Designing a minibinder against a hydrolase from a Lentisphaerota bacterium

Target hydrolase: MIIPEIENSIFMLVDVQEKLLPAMNNAAGCLDRNRILLKSAAELGIKVIASEQYPQGLGGTVEELKNLFCPDWTVVEKNTFSCFGAEPFVAELKNSAARNLFISGIESHVCVLQTALDARDDYQVFVISDAVTSRKAEDYTTALQTMRQNGIQVISTESILFMLMRSSKHQAFKAISKLIR

Starting minibinder: SGVPPIDAALVRSAVRDMRAHSRRKIAESGGKERAAIEREFQGFVNFVQVLFGLTEDQMAELVREAQ

The predicted pose of the binder on its target:
């Protein structure tokens, strides 16, 4: 594992949608961790790319998260499980300086897992364990184990944010620490 | 009946909204893109059926209701 740098990192928010999130185990906890990630991305200047599965049917990204979007963050619609099946998503990554992808959202064992597996050959991939979930706890737990066995870094919200800041001297440290607690 | 209780209203709403969207797109194209739009709707139906664990009969009923 190479410790990630802010300038070559992108956060991916996978399918945290109005008609999907309420069906998830630990929906409230997953939402709270993603709120922290998005606010922290804004503080750190890290780009967010969100995906939405069939948003015309399943709704868009939940309003609490969408309201936190910076103007340069993007939303990509998809009808595949992996985000890499969406050409606009692939094109955006290729046009970026990204080397590290931090993946959160739903479901851990479907869209999150398949996106992480597709990304691992070209990027260092982190799946944020307290910011992903599934409808069933068993699927969530198994997905994280599969990720670990496949070269995907499984790490908590606090750990990745402190890893990106490197030091309590970082100008965003106090602000981000208040979000986490 | 037969749709899991926690998800019943969400799934019905999702199918209704997606069908309405598909119908609008067909109308806007003057019918020219009907086959492609129906194929997209079927992809959505398949996704929702698997994700929410619906039987063929449950899914067929929700699609019928959204006509």
């Amino acid at each position: 594992m190479i410790i990630p740098e802010i300038e070559n990192s992108i956060f991916m928010l996978v399918d945290v949608q109005e008609k999907l999130l309420p069906a998830m185990n630990n929906a409230a906890g997953c939402l709270d961790r993603n709120r922290i990630l998005l606010k922290s991305a804004a503080e750190l200047g890290i780009k967010v790319i969100a995906s939405e599965q069939y948003p015309q049917g399943l709704g868009g990204t939940v309003e609490e998260l969408k309201n936190l979007f910076c103007p340069d963050w993007t939303v990509v619609e998809k009808n595949t499980f992996s985000c890499f099946g969406a050409e606009p998503f692939v094109a955006e990554l290729k046009n970026s300086a990204a080397r590290n992808l931090f993946i959160s959202g739903i479901e851990s064992h479907v869209c999150v897992l398949q996106t992480a597996l597709d990304a691992r050959d070209d990027y260092q991939v982190f799946v944020i364990s307290d910011a992903v979930t599934s409808r069933k706890a068993e699927d969530y737990t198994t997905a994280l184990q599969t990720m670990r066995q496949n070269g995907i870094q499984v790490i908590s919200t606090e750990s990745i944010l402190f890893m990106l800041m490197r030091s309590s001297k970082h100008q965003a440290f106090k602000a981000i620490s208040k979000l986490i607690r | 009946s037969g749709v899991p209780p926690i998800d019943a209203a969400l799934v019905r709403s999702a199918v209704r909204d997606m069908r309405a969207h598909s119908r609008r797109k067909i109308a806007e194209s003057g019918g020219k893109e009907r086959a492609a739009i129906e194929r997209e709707f079927q992809g959505f139906v398949n996704f929702v059926q698997v994700l929410f664990g619906l039987t063929e009969d449950q899914m067929a009923e929700l699609v019928r209701e959204a006509q």

Every structure and binding outcome described here was computed, and none was measured.

Round 1. Compared with the starting design, our first reference, the binder carrying F44V and F52V showed a large loss of predicted affinity. Binder Phe44 had rested against target Tyr54, Gly57 and Leu58, and binder Phe52 against target Leu20. With the valines, no reliable bound structure emerged. Their short side chains probably could not fill the space of the rings, though either replacement might have been responsible.

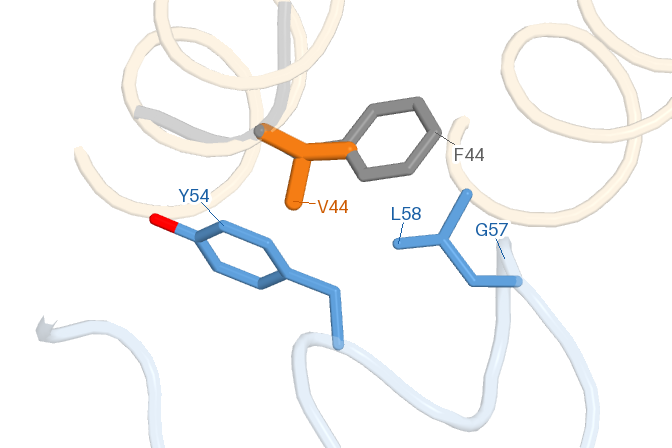
F44V beside target Tyr54, Gly57 and Leu58, with the old side chain gray, the new one orange and the target's residues blue. In every panel, a dashed line is a polar contact in that particular model; a bond that most other predictions lack is treated as absent in the text.

Round 2. Owing to A14I and M18E, the modelled complex weakened sharply, and the binder could not be placed with confidence. Binder Ala14 had only grazed target Lys19, Gly57 and Leu58, while binder Met18 lay against target Gln56 and Gly57. Crowding by isoleucine and a charge in place of methionine's packing were both plausible causes.

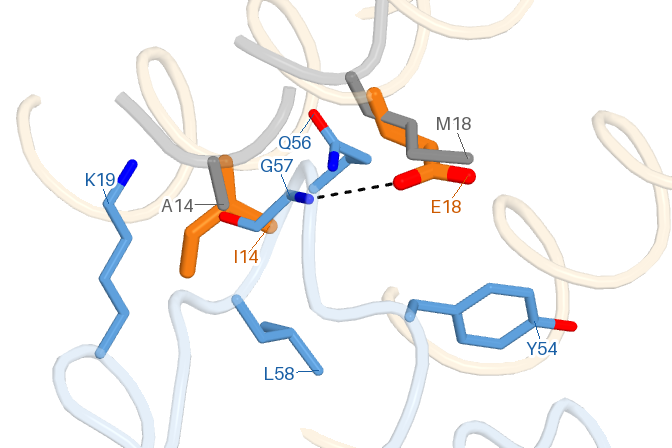
M18E and A14I with target Lys19, Tyr54, Gln56, Gly57 and Leu58.

Round 3. With I6F and L10F installed, the design was predicted to be an inferior binder. Binder position 6 had no lasting contact either way. At binder position 10, leucine had touched target Lys19 and Pro22, but phenylalanine kept only Lys19, suggesting that a flat ring fitted less well.

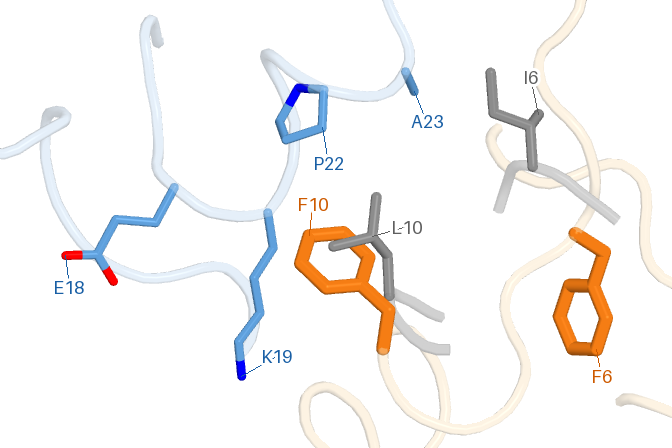
L10F and I6F with target Glu18, Lys19, Pro22 and Ala23.

Round 4. In the variant with V15L and A27E, predicted recognition of the target was better, and it became the reference. Neither position touched the target consistently, before or after. Elsewhere, binder Leu10 reached target Ala23, and binder Ser13 added packing and a backbone hydrogen bond with target Lys19, while binder Phe44 lost its backbone hydrogen bond to target Tyr54. Leucine favors a helix more than valine does, so the first helix may have settled differently, but the contacts did not reveal which replacement helped.

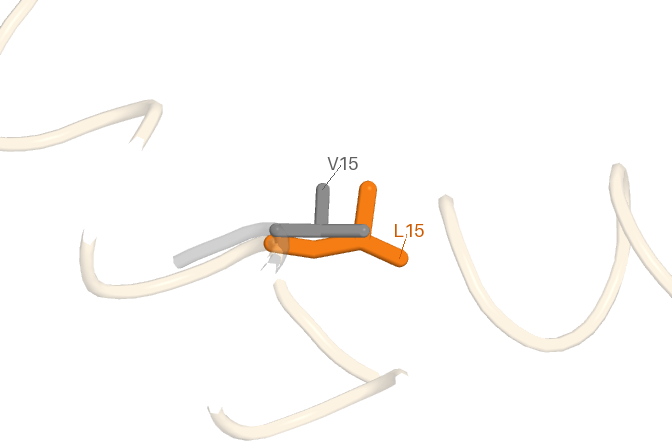
V15L, with no target residue near enough to be drawn.

Round 5. Against the new reference, the binder carrying F52E showed a steep drop in predicted affinity. Binder Phe52 had packed against target Leu20 and made a backbone hydrogen bond to target Arg135. Glutamate traded these for a salt bridge with Arg135, and binder Leu10 and Ser13 lost some packing too. This replacement came alone, so we could infer that a charge pair was a poor substitute for the hydrophobic ring.

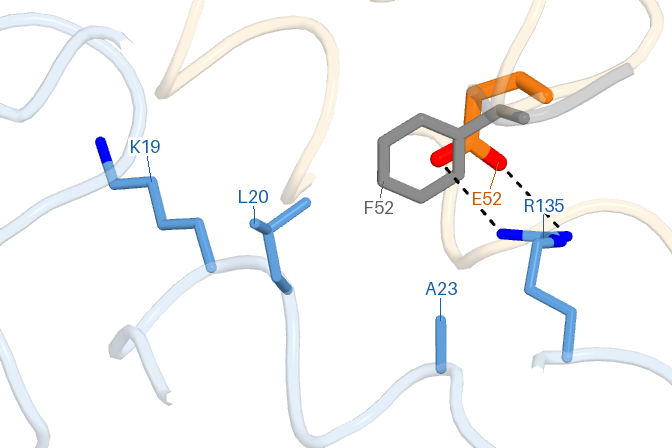
F52E with target Lys19, Leu20, Ala23 and Arg135.

Round 6. Owing to A14E alone, the computed complex became far weaker, with no dependable binding arrangement. The binder's alanine had sat just within reach of target Lys19, Gly57 and Leu58. Glutamate might have paired with that lysine, but the result suggested too little room for it, as for the isoleucine in round 2.

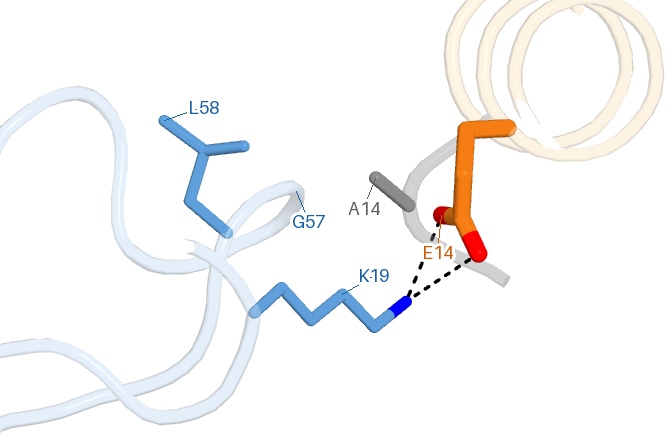
A14E with target Lys19, Gly57 and Leu58.

Round 7. With L10D and D17Y installed, the design was expected to bind far less well. Binder Asp10 formed a salt bridge with target Lys19 but gave up leucine's packing on Lys19, Pro22 and Ala23. Binder Tyr17 lost the aspartate's salt bridge to that lysine and merely brushed target Gln56. The binder also lost Ser13's hydrogen bonds to Lys19 and Asp7's salt bridge to target Arg135. New packing by binder Ala14 and Leu51 apparently could not compensate.

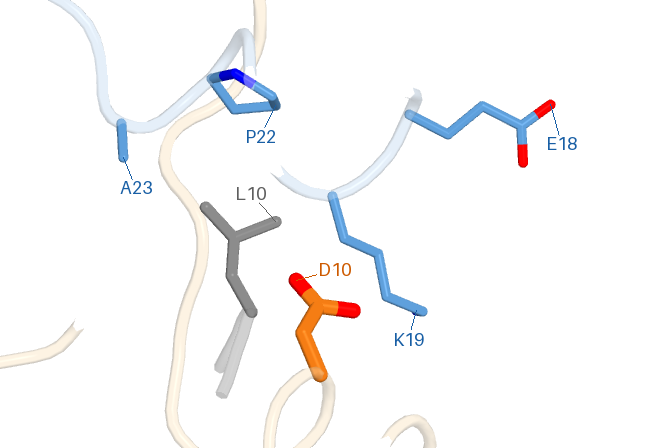
L10D with target Glu18, Lys19, Pro22 and Ala23.

Round 8. In the variant with D7E and G43N, modelled recognition improved, and both replacements passed into the reference. Binder Glu7 kept the aspartate's salt bridge to target Arg135, and binder Asn43, like the glycine, hardly touched target Tyr54. The contacts therefore left the gain unexplained. Glutamate's longer reach or the removal of a flexible glycine from a helix might have contributed.

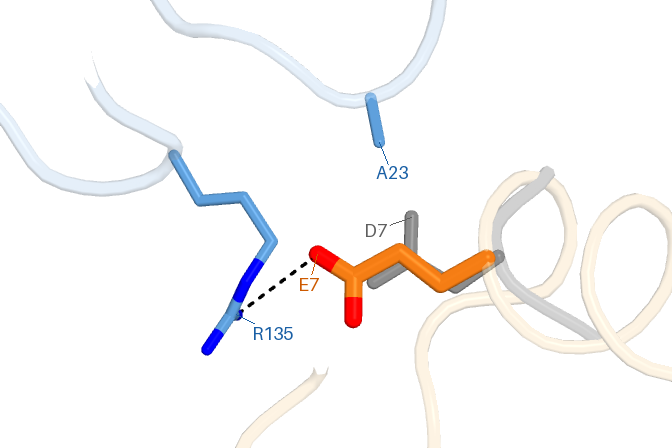
D7E with target Ala23 and Arg135.

Round 9. Relative to that reference, the binder carrying L10F and F52Y showed a large loss of computed affinity. Binder Phe10 touched target Lys19 and Pro22 but missed Ala23. Binder Tyr52 hydrogen-bonded to the backbone of target Lys19 and leaned on Arg135, giving up phenylalanine's contact with Leu20 and backbone bond to Arg135. Binder Met18 also lost target Tyr54. The hydroxyl may have drawn the ring away from Leu20, although its effect was not isolated.

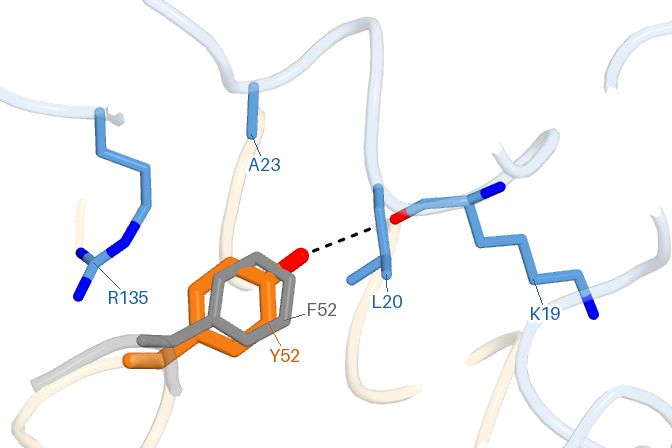
F52Y with target Lys19, Leu20, Ala23 and Arg135.

Round 10. Owing to F47T, the predicted complex strengthened, and this design became the reference. Binder Phe47 had packed against target Gln53, Tyr54 and Phe81. Threonine let go of Phe81 but held the other two, while binder Phe52 gained contact with target Ala23. The ring was evidently dispensable, and a smaller, partly polar side chain may have let the second helix seat more comfortably.

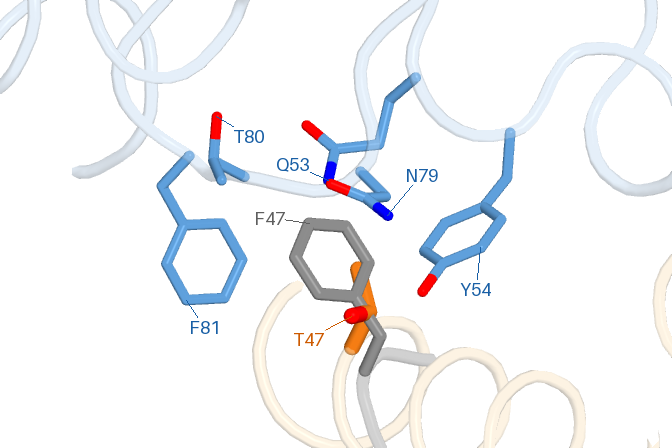
F47T with target Gln53, Tyr54, Asn79, Thr80 and Phe81.

Round 11. With F44M and F52Q installed, the design was predicted to be a far inferior binder. Binder Met44 kept target Tyr54 and Gly57 but lost Leu58. Binder Gln52 retained the backbone bond to target Arg135 without phenylalanine's packing on Leu20 and Ala23. Binder Glu7 also lost its salt bridge. As in round 1, both rings went together, and the loss of their hydrophobic surface was the likely cost.

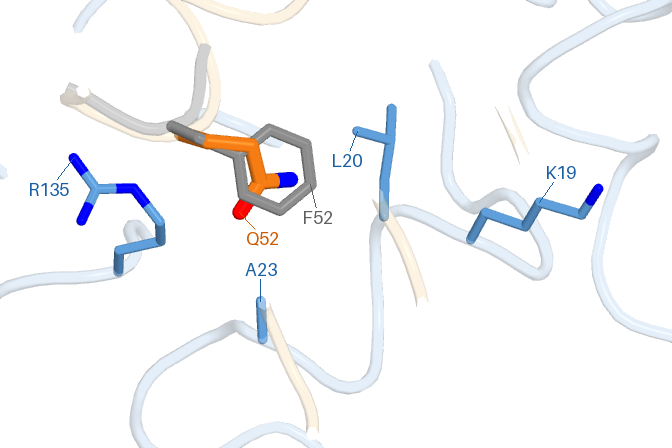
F52Q with target Lys19, Leu20, Ala23 and Arg135.

Round 12. In the variant with V48F and L51F, computed recognition was much poorer. Binder Phe48 pressed on target Leu58, which valine had only skimmed. Binder Phe51 kept leucine's contacts with target Phe81 and Arg135 and added Gln53 and Cys111. Yet on the binder, Thr47 lost target Gln53, Val50 lost target Phe81, and Phe52 lost target Leu20. The extra bulk seemed to have displaced its neighbors.

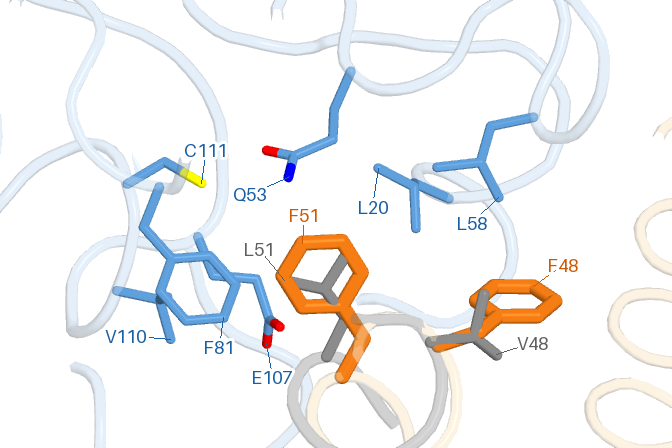
L51F and V48F with target Leu20, Gln53, Leu58, Phe81, Glu107, Val110 and Cys111.

Round 13. Compared with the reference, the binder carrying A14I and E33L showed a large fall in predicted affinity. Binder position 33 stayed clear of the target. Binder Ile14 packed against target Lys19 and Leu58 more closely than alanine had, but binder Leu10 lost target Pro22 and Ala23, and binder Ser13 lost its backbone bond to target Lys19. Isoleucine may have propped the first helix away, outweighing new contacts by binder Asn43 and Leu51, though E33L could not be excluded as a cause.

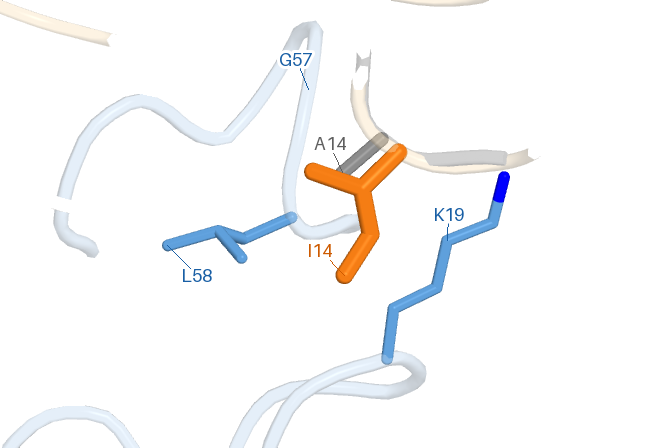
A14I with target Lys19, Gly57 and Leu58.

Round 14. Owing to L10K and D17W, the modelled complex weakened greatly, leaving no trustworthy placement. Binder Leu10 had covered target Lys19, Pro22 and Ala23, and binder Asp17 had paired with Lys19. Together, the replacements removed that lysine's acidic partner and put a positive charge nearby, which probably made the patch unwelcoming.

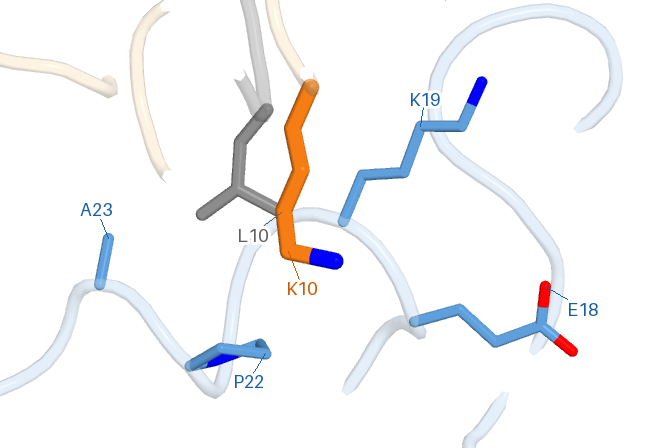
L10K with target Glu18, Lys19, Pro22 and Ala23.

Round 15. With I6T and A14R installed, the design was expected to be a much weaker binder. Binder Thr6 lost isoleucine's light touch on target Pro22. Binder Arg14 packed against target Lys19 and Leu58 and hydrogen-bonded to the Gly57 backbone, but brought a like charge close to Lys19. Binder Asn43 and Leu51 gained contacts, while Leu10 lost its packing altogether. Repulsion may have contributed, but size was what all the replacements of Ala14 shared.

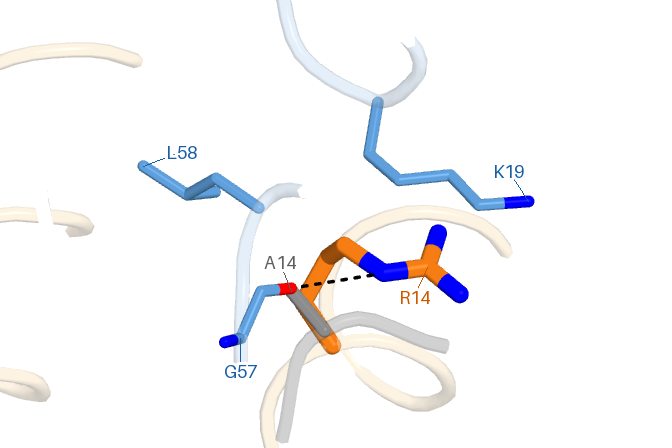
A14R with target Lys19, Gly57 and Leu58.

The best design was the reference from round 10, carrying D7E, V15L, A27E, G43N and F47T. It was predicted to bind far better than the starting design, through a confidently modelled interface.

Final minibinder: SGVPPIEAALVRSALRDMRAHSRRKIEESGGKERAAIEREFQNFVNTVQVLFGLTEDQMAELVREAQ

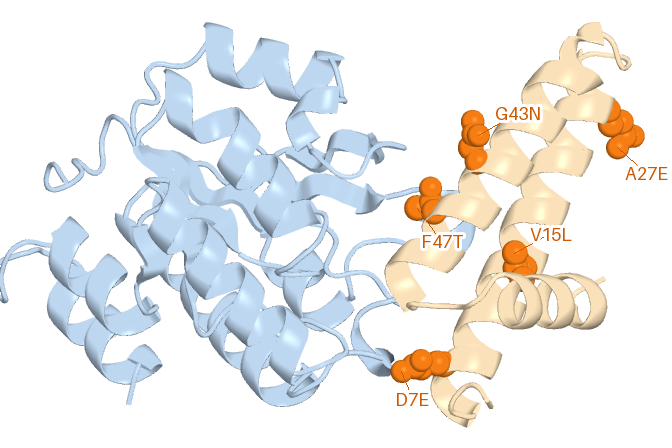
The final complex, with the target pale blue, the binder pale orange and the side chains that differ from the start as orange spheres.

So what did this target want? On the binder's first helix, the predictions favored Leu10 against target Lys19, Pro22 and Ala23, with polar Ser13 and acidic Asp17 engaging Lys19, and a small alanine at position 14. Binder Glu7 paired with target Arg135, while binder Met18 and His21 packed around target Gln56.

On the second helix, they favored Phe44 against target Tyr54, Gly57 and Leu58, and Phe52 against target Leu20 and Ala23. Between those rings, modest side chains suited the binder: Thr47 at target Gln53 and Tyr54, and Val50 and Leu51 at target Phe81.

The predictions argued against enlarging binder Ala14, making position 52 polar, putting a ring or charge at position 10, removing the acid at 17, or adding rings at both 48 and 51. Much of that evidence came from paired replacements, with only positions 14, 47 and 52 tested alone. New contacts were no guarantee of better predicted binding when they came at the expense of existing packing.